# Editing a nanobody against a corn rootworm C-type lectin

The target was C-type lectin domain family 4 member A-like from Diabrotica virgifera virgifera, possibly a single domain of it: MYCQYLINNYTCCAANPKNIYYLGDKQVNWANAVLTCQLVGMRLVSIQSQAKNEEISAFIRTSGVKNIGINNAIWTSGNRRQDKVHWLWLAQEALVYTSWDLVFHEPNNATGDEECVNIISNNGTATTWNDIACNRLFYPLCEKQICCSGCNCGCS

The starting nanobody, numbered sequentially along the chain: QVQLQESGGGLVQPGGSLRLSCAASGSISSLLGIGWYRQAPGKQREQVATITSGGNIYYADSVKGRFTISRDNAKNTVYLQMNSLKPEDTAVYYCNALERLGRGIALSSWGQGTQVTVSS

Backbone model:
Amino acid sequence: MYCQYLINNYTCCAANPKNIYYLGDKQVNWANAVLTCQLVGMRLVSIQSQAKNEEISAFIRTSGVKNIGINNAIWTSGNRRQDKVHWLWLAQEALVYTSWDLVFHEPNNATGDEECVNIISNNGTATTWNDIACNRLFYPLCEKQICCSGCNCGCS
Amino acid sequence: QVQLQESGGGLVQPGGSLRLSCAASGSISSLLGIGWYRQAPGKQREQVATITSGGNIYYADSVKGRFTISRDNAKNTVYLQMNSLKPEDTAVYYCNALERLGRGIALSSWGQGTQVTVSS
């Protein structure tokens, strides 16, 4: 059951849900990043909006991970592993909002097998993203939504 | 967990000014970050201005030179001074705070929002 923004007693705080962010402290491949988040009751992050991208940027700036770059990056749930064509977050949600790194002309599929999305830059007001081989090792960024008190919608 | 209350919104003519306030229920000097976002009808929420715990300030390009974010730690309040307002600044303005819960863990929380309307 998904949360909907509705005017009724069962609509959770969908407009302004709280979100917990956790940055794992070990670099792992993408599949293990998904598992790392699941094991702590969270999920690998999905970035559906500019506001969320900036929220994540703010979190990364305070996380203690320095020198974010193409070789020292952070995993998101973005991938095209199912069909090697369509970019999706987990839950089969299409990437509508994007923040591909334009300096490197991403996504560029530079090695021909780049099916996963990481965060490679955290400058100024936004993070930027890169497509990269899913077997590379990067830090998992996990999230968990928290519904407001008194909601019955089942957001998590 | 910090609670946030925005105020200071209203109706203003183009070229006018408003000052928004975000009052926090706890110390803002201990927050990892705090700032302002806005959402116009039919559009996605976007960042306006953010202050980190270290004092670094970030502005959206669309508001640089016109808006100033500041904080008063004694009053646990963050301000957004908005000058030279334009119709495209019309939006609900939300305060957002990033609160440390542990090593590598933070909570992002929002206020209820305050309406700013710029129209002749």

The site combined a target strand, K18 to L23, with a helix carrying A51, E54, E55, A58, F59 and T62. The binder's CDR3 ran along the strand, hydrogen-bonding backbone to backbone, while framework residues reached target N16, A51 and E54.

However plausible they look, all structures and binding effects here were computed, not measured. Each design was built on the best so far, the incumbent, and compared with it. Its edits were kept only if it took over.

## A106Y/L107K/S108V/S109W

In CDR3, A106 paired with the backbone of target Y21 and touched F59, while L107 and S109 rested against target K18. S108 hydrogen-bonded to target E55 and the N19 backbone, and touched Y21.

Replacing all four was expected to hurt badly, and the binder could not be placed reliably. Tyrosine and valine may have crowded spots that suited small residues, and lysine put a positive charge beside target K18.

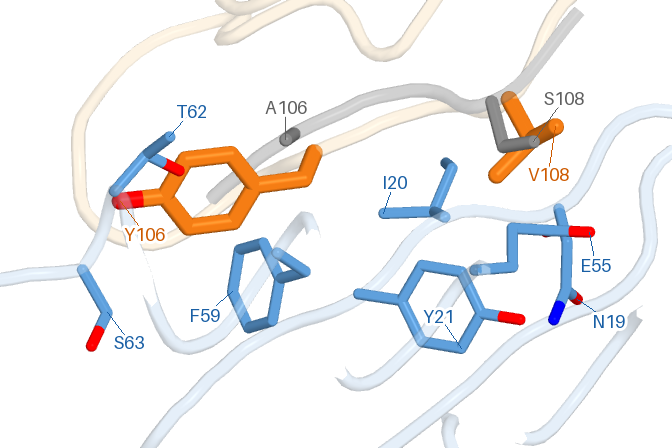
A106Y and S108V overlaid on the earlier pose near target N19, Y21, E55 and F59, with old side chains gray, new ones orange and target residues blue. In every panel, a dashed line is a polar contact in that particular model; the text counts only contacts that most of the models share.

## I34V/G54D/I105R/L107I

I34 in CDR1 and G54 in CDR2 had no lasting contact with the target. In CDR3, I105 lay against target Y22 and L107 against K18.

This combination was also expected to hurt greatly. No dependable complex emerged. The CDR3 edits were the likelier culprits, since they altered residues on the target strand, though the others could have affected the nanobody's own structure.

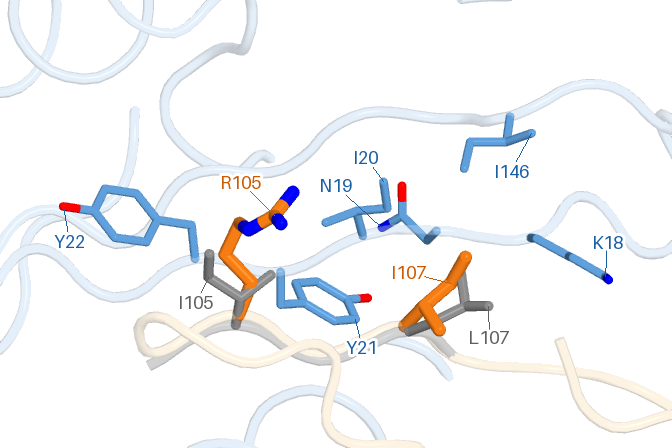
I105R and L107I superimposed on the earlier pose, with target K18, I20 and Y22.

## L107I/S108W

These CDR3 edits replaced the leucine beside target K18 and the serine that bonded to target N19 and E55.

Binding was expected to suffer heavily, and the pose became uncertain. Tryptophan lacks serine's hydroxyl and needs far more room, a plausible problem where the target's strand and helix met.

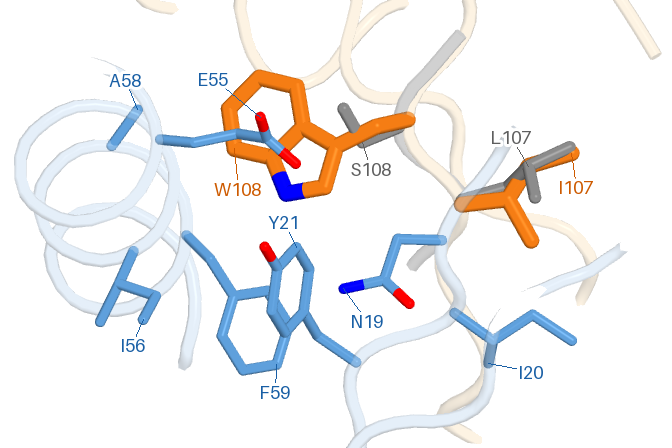
S108W and L107I laid over the earlier pose, near target N19, Y21 and E55.

## Y58H/L107Q

Y58 in CDR2 leaned on target R61 and G124, and L107 in CDR3 on target K18.

The pair was expected to hurt a great deal, leaving no trustworthy placement. Both replacements were more polar, so lost hydrophobic contact was one possible cause.

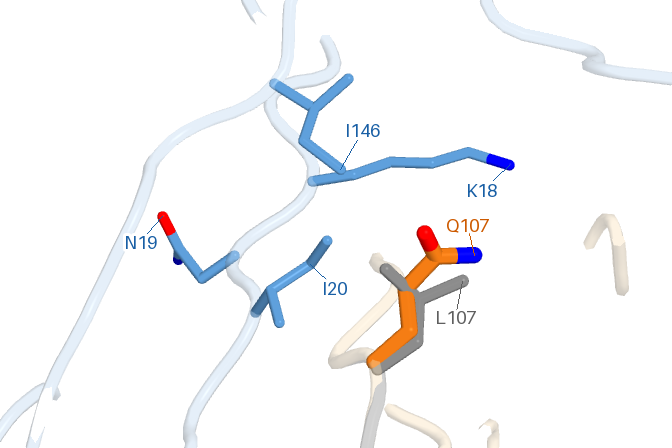
L107Q beside target K18, N19, I20 and I146.

## A106Y/L107Y

Two tyrosines went into CDR3, where A106 had touched target F59 and bonded to the Y21 backbone, and L107 had met K18.

The expected effect was very harmful, with no clear binding mode. Both designs carrying A106Y fared this way, consistent with limited space near target F59, but both also changed L107.

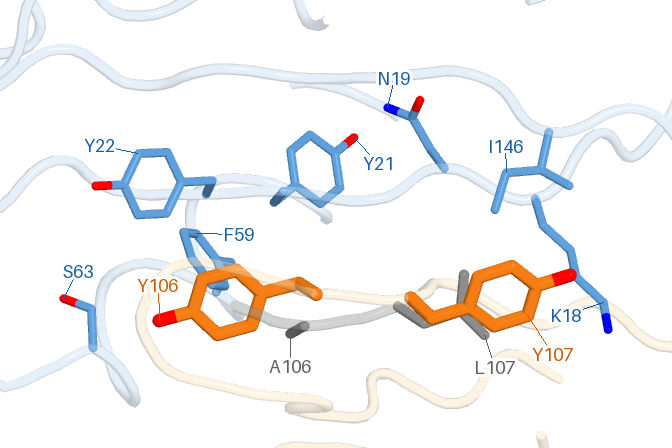
A106Y and L107Y overlaid on the earlier pose, with target K18, Y21 and F59.

## I105L/L107I

Here two CDR3 residues traded identities: I105, which touched target Y22, and L107, which touched K18.

Even this mild swap was expected to hurt severely. The complex could not be modelled with confidence. Leucine and isoleucine differ only in where they branch, so shape may have mattered along this strand as much as hydrophobicity.

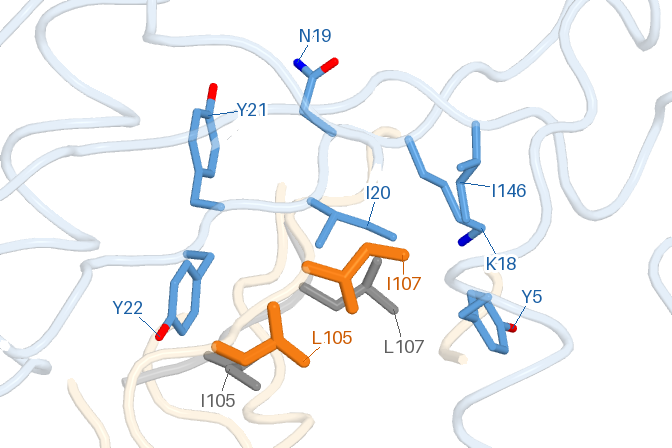
I105L and L107I near target K18, I20 and Y22.

## T52G/L101A/I105T/L107I

T52 in CDR2 only grazed target R61. In CDR3, L101, I105 and L107 contacted target I20, Y22 and K18, respectively.

Together the edits were expected to hurt sharply, and no reliable pose remained. L101A and I105T both removed nonpolar surface from the strand contact, which may have contributed.

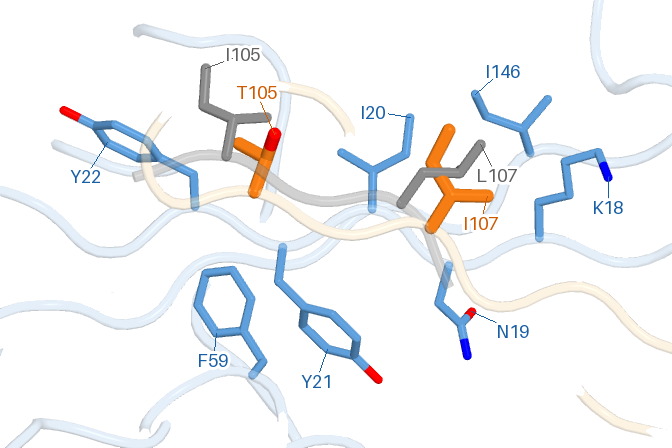
I105T and L107I alongside target K18, I20 and Y22.

## L98V/L101S

In CDR3, L98 sat against A58 and F59 on the target helix, and L101 against I20 on the target strand.

Shortening both was expected to hurt considerably. The binder's position was unresolved, although its strand-pairing residues were unedited. Valine may not have reached the helix, and serine offered little to a hydrophobic neighbor.

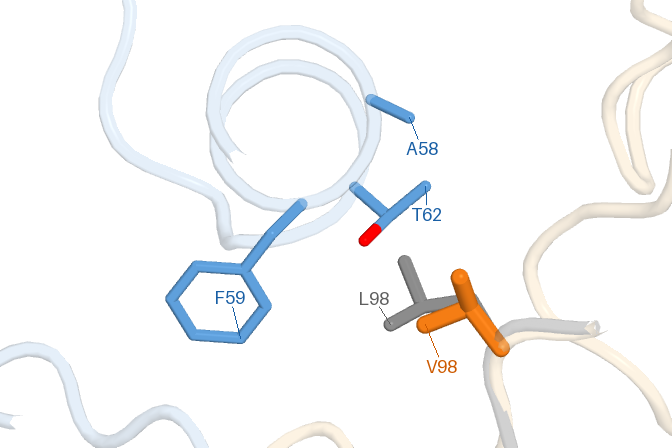
L98V superimposed on the earlier pose, facing target A58, F59 and T62.

## N56D/Y59K

Both edits fell in CDR2. N56 made no persistent contact, and Y59 merely brushed target T125.

This pair was expected to help, and the design became the incumbent. D56 still stayed clear of the target, K59 still only brushed T125, and binder S108 lost its contact with target Y21. The contacts did not explain the gain.

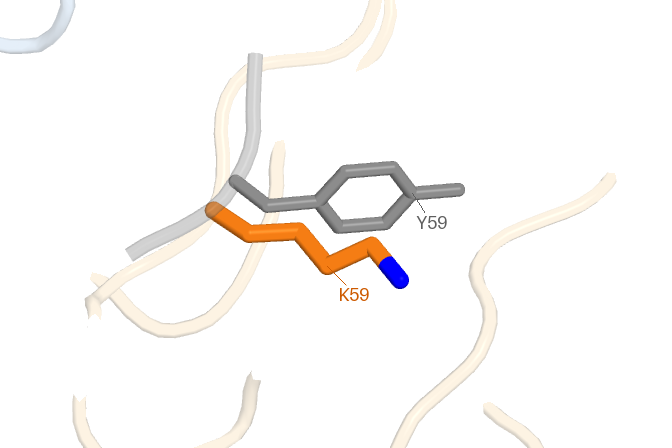
Y59K, with no target residue close enough to draw.

## G33R/D56N/N96R/G104M

G33 in CDR1 and D56 in CDR2 had no regular partner on the target. In CDR3, N96 lightly touched target E55, and G104 paired with the backbone of target L23.

These edits were expected to help, giving a new incumbent that kept Y59K and restored asparagine at 56.

R33 formed salt bridges with target E54 and E55 and lay against E54 and A58, while R96 also bridged to E55. M104 retained the backbone bond and added side-chain contact with target L23. N56 now touched target T125.

The pose shifted too. Binder L32, Q47 and L98 gained contacts with target F59, A51 and Y21, respectively. Binder Q44 lost target Q48 and S49, and binder R45 lost a backbone bond to target A51. Matching the acidic helix with arginines was a likely benefit, as was methionine's nonpolar contact, but no edit was tested alone.

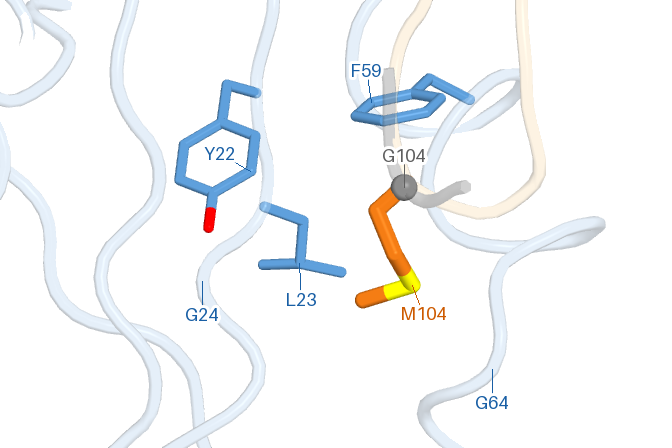
G104M near target Y22, L23 and G24.

## L32S/L107K

In the new incumbent, L32 in CDR1 covered target F59 and T62, and L107 in CDR3 touched target K18 and I20.

Making both polar was expected to hurt badly. No convincing complex formed, perhaps because hydrophobic contact was given up on helix and strand at once.

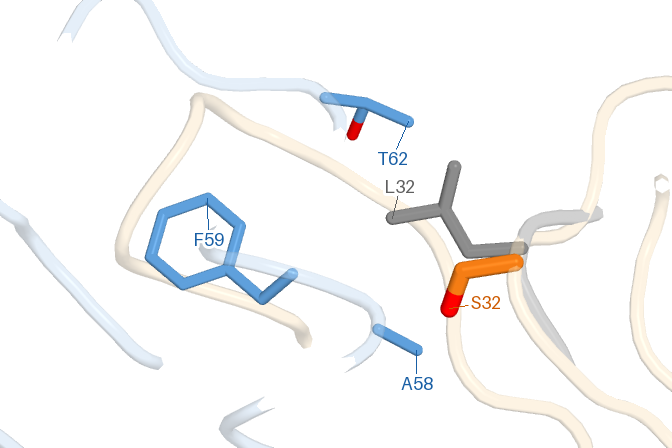
L32S laid over the earlier pose, by target A58, F59 and T62.

## L98N/I105P/L107F/S108K

All four positions were in CDR3. L98 contacted target Y21, E55 and F59, I105 touched I20, and L107 touched K18 and I20. S108 hydrogen-bonded to target E55 and the N19 backbone.

A large loss of binding was expected, and the placement was uncertain. Proline may have distorted the paired strand, and asparagine suited the aromatic patch poorly. Any attraction between the new lysine and target E55 was apparently not enough.

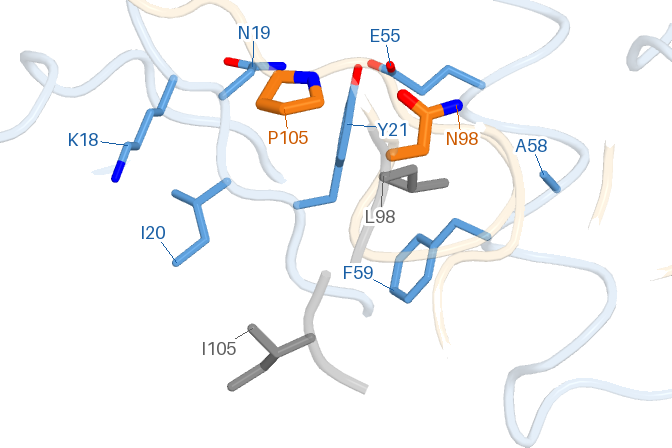
L98N and I105P overlaid on the earlier pose, near target I20, Y21 and F59.

## R33K/S108Y

R33 in CDR1 bridged target E54 and E55, and S108 in CDR3 bonded to target N19 and E55.

This design was expected to hurt binding greatly and had no well-defined pose. Lysine kept the charge but lacked arginine's broad hydrogen-bonding group, while tyrosine held its hydroxyl much farther out than serine. Either could have been responsible.

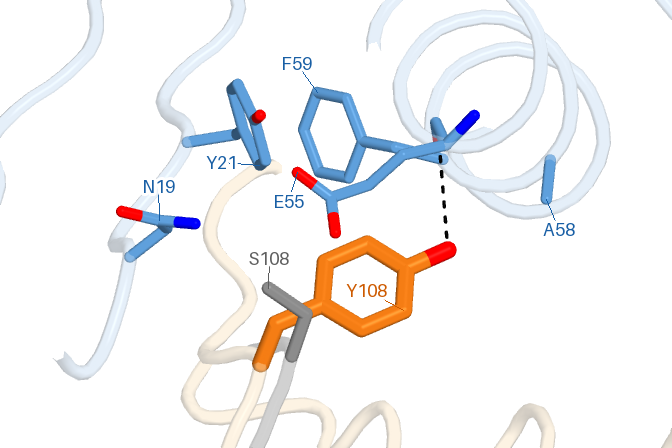
S108Y with target N19, Y21, E55 and F59.

## R33K/T50K/L107I/S108N

R33 in CDR1 paired with both target glutamates, E54 and E55, while T50 in CDR2 just reached E54. In CDR3, L107 met target K18 and I20, and S108 bonded to N19 and E55.

The set was expected to hurt severely, with no credible pose. Extra positive charge near the acidic helix did not rescue it, and even a fairly small polar residue may have been a poor substitute for serine.

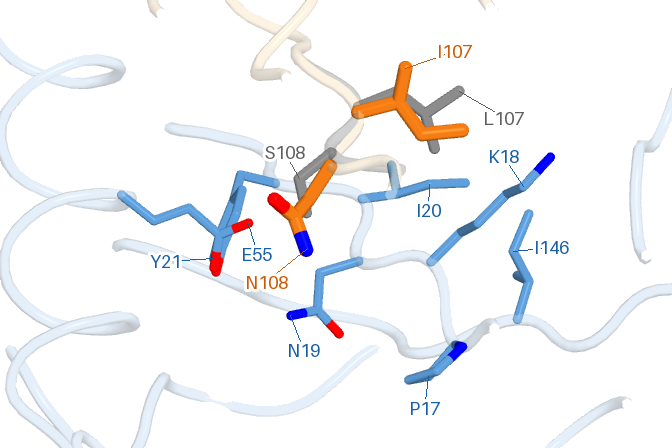
S108N and L107I near target K18, N19, I20 and E55.

## L32V/L98F/L107I/S108T

L32 in CDR1 and L98 in CDR3 shared target F59, with L32 also on T62 and L98 on Y21 and E55. L107 lay against target K18 and I20, beside S108 with its bonds to N19 and E55.

These fairly conservative edits were expected to hurt a lot, and the binder adopted a different pose. V32 kept only target T62, and F98 moved to A58 and T62. I107 took over the backbone bond to target N19 and touched Y21 and E55, leaving T108 grazing K18.

This suggested that CDR3 had slipped by one residue, putting a hydrophobe where serine had bonded to E55. Neither V32 nor F98 covered target F59 any longer.

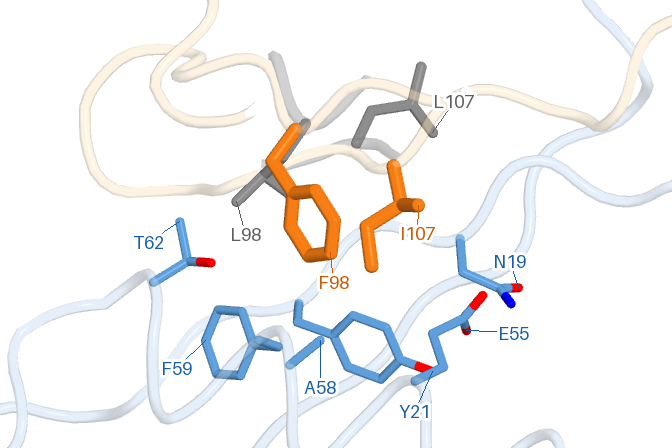
L98F and L107I, with the old binder laid onto the new pose near target N19, Y21, E55 and A58.

## L32M/L107F

L32 in CDR1 rested on target F59 and T62, and L107 in CDR3 on target K18 and I20.

The two edits were expected to hurt substantially. F107 kept both neighbors, but M32 retained only target F59. Binder R33 also stopped lying against target E54, and binder W110 lost its hydrogen bond to the target P17 backbone. The new shapes may have loosened the surrounding fit, though these modest changes hardly explained so large a drop.

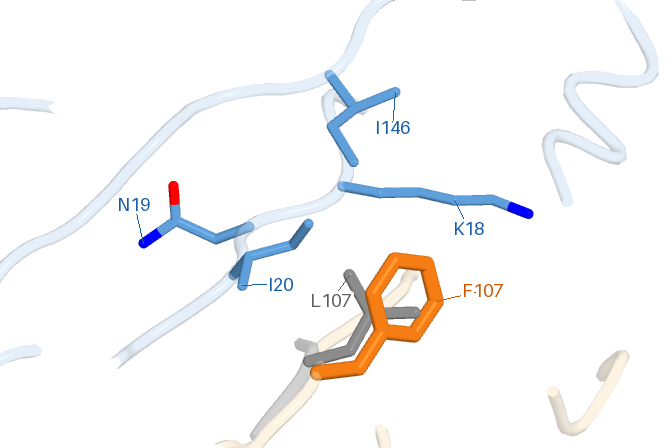
L107F next to target K18, I20 and I146.

## L98Y/S108G

In CDR3, L98 nestled against target Y21, E55 and F59, and S108 hydrogen-bonded to N19 and E55.

Binding was expected to be hurt badly, and the binder found no reliable position. Tyrosine may have been too bulky. Glycine removed the hydroxyl and added flexibility, hinting that smallness alone was not enough at 108.

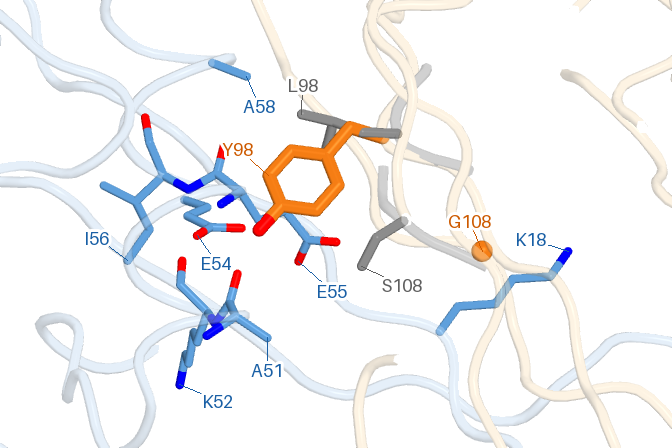
L98Y and S108G superimposed on the earlier pose, near target E54, E55 and A58.

## What this target wants from a binder

The best design carried G33R/Y59K/N96R/G104M. It had a confidently modelled interface and was expected to bind far better than the start.

Its sequence: QVQLQESGGGLVQPGGSLRLSCAASGSISSLLRIGWYRQAPGKQREQVATITSGGNIYKADSVKGRFTISRDNAKNTVYLQMNSLKPEDTAVYYCRALERLGRMIALSSWGQGTQVTVSS

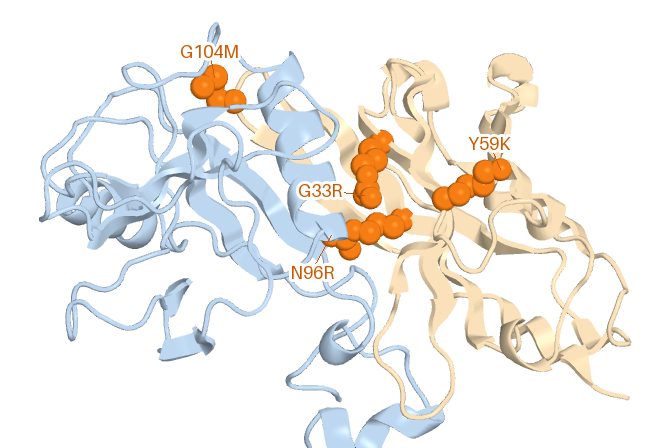
The final complex, with the target pale blue, the binder pale orange and side chains that differ from the start as orange spheres.

The predictions favored a CDR3 paired with the target strand, through backbone bonds from binder 104, 106 and 108 to target L23, Y21 and N19. Along it they favored methionine at 104, isoleucine at 105, a small alanine at 106, leucine at 107 and serine at 108, where the hydroxyl could reach the polar groups of target N19 and E55.

On the helix, they favored arginines at binder 33 and 96 facing target E54 and E55, and leucines at 32 and 98 covering target F59. Unedited binder R100 also held target F59 and T62, while framework R45, Y94 and W110 gathered around target N16. Lysine at binder 59 was retained without a clear role.

The predictions argued against replacing binder L107 or S108, adding bulk at 106, or reshaping the leucines on the helix, even conservatively. Those edits always came in combinations, so the warning for any one position remains an inference. The designs expected to help left the existing hydrophobic contacts' core residues alone and edited positions whose side chains had been doing little at the interface.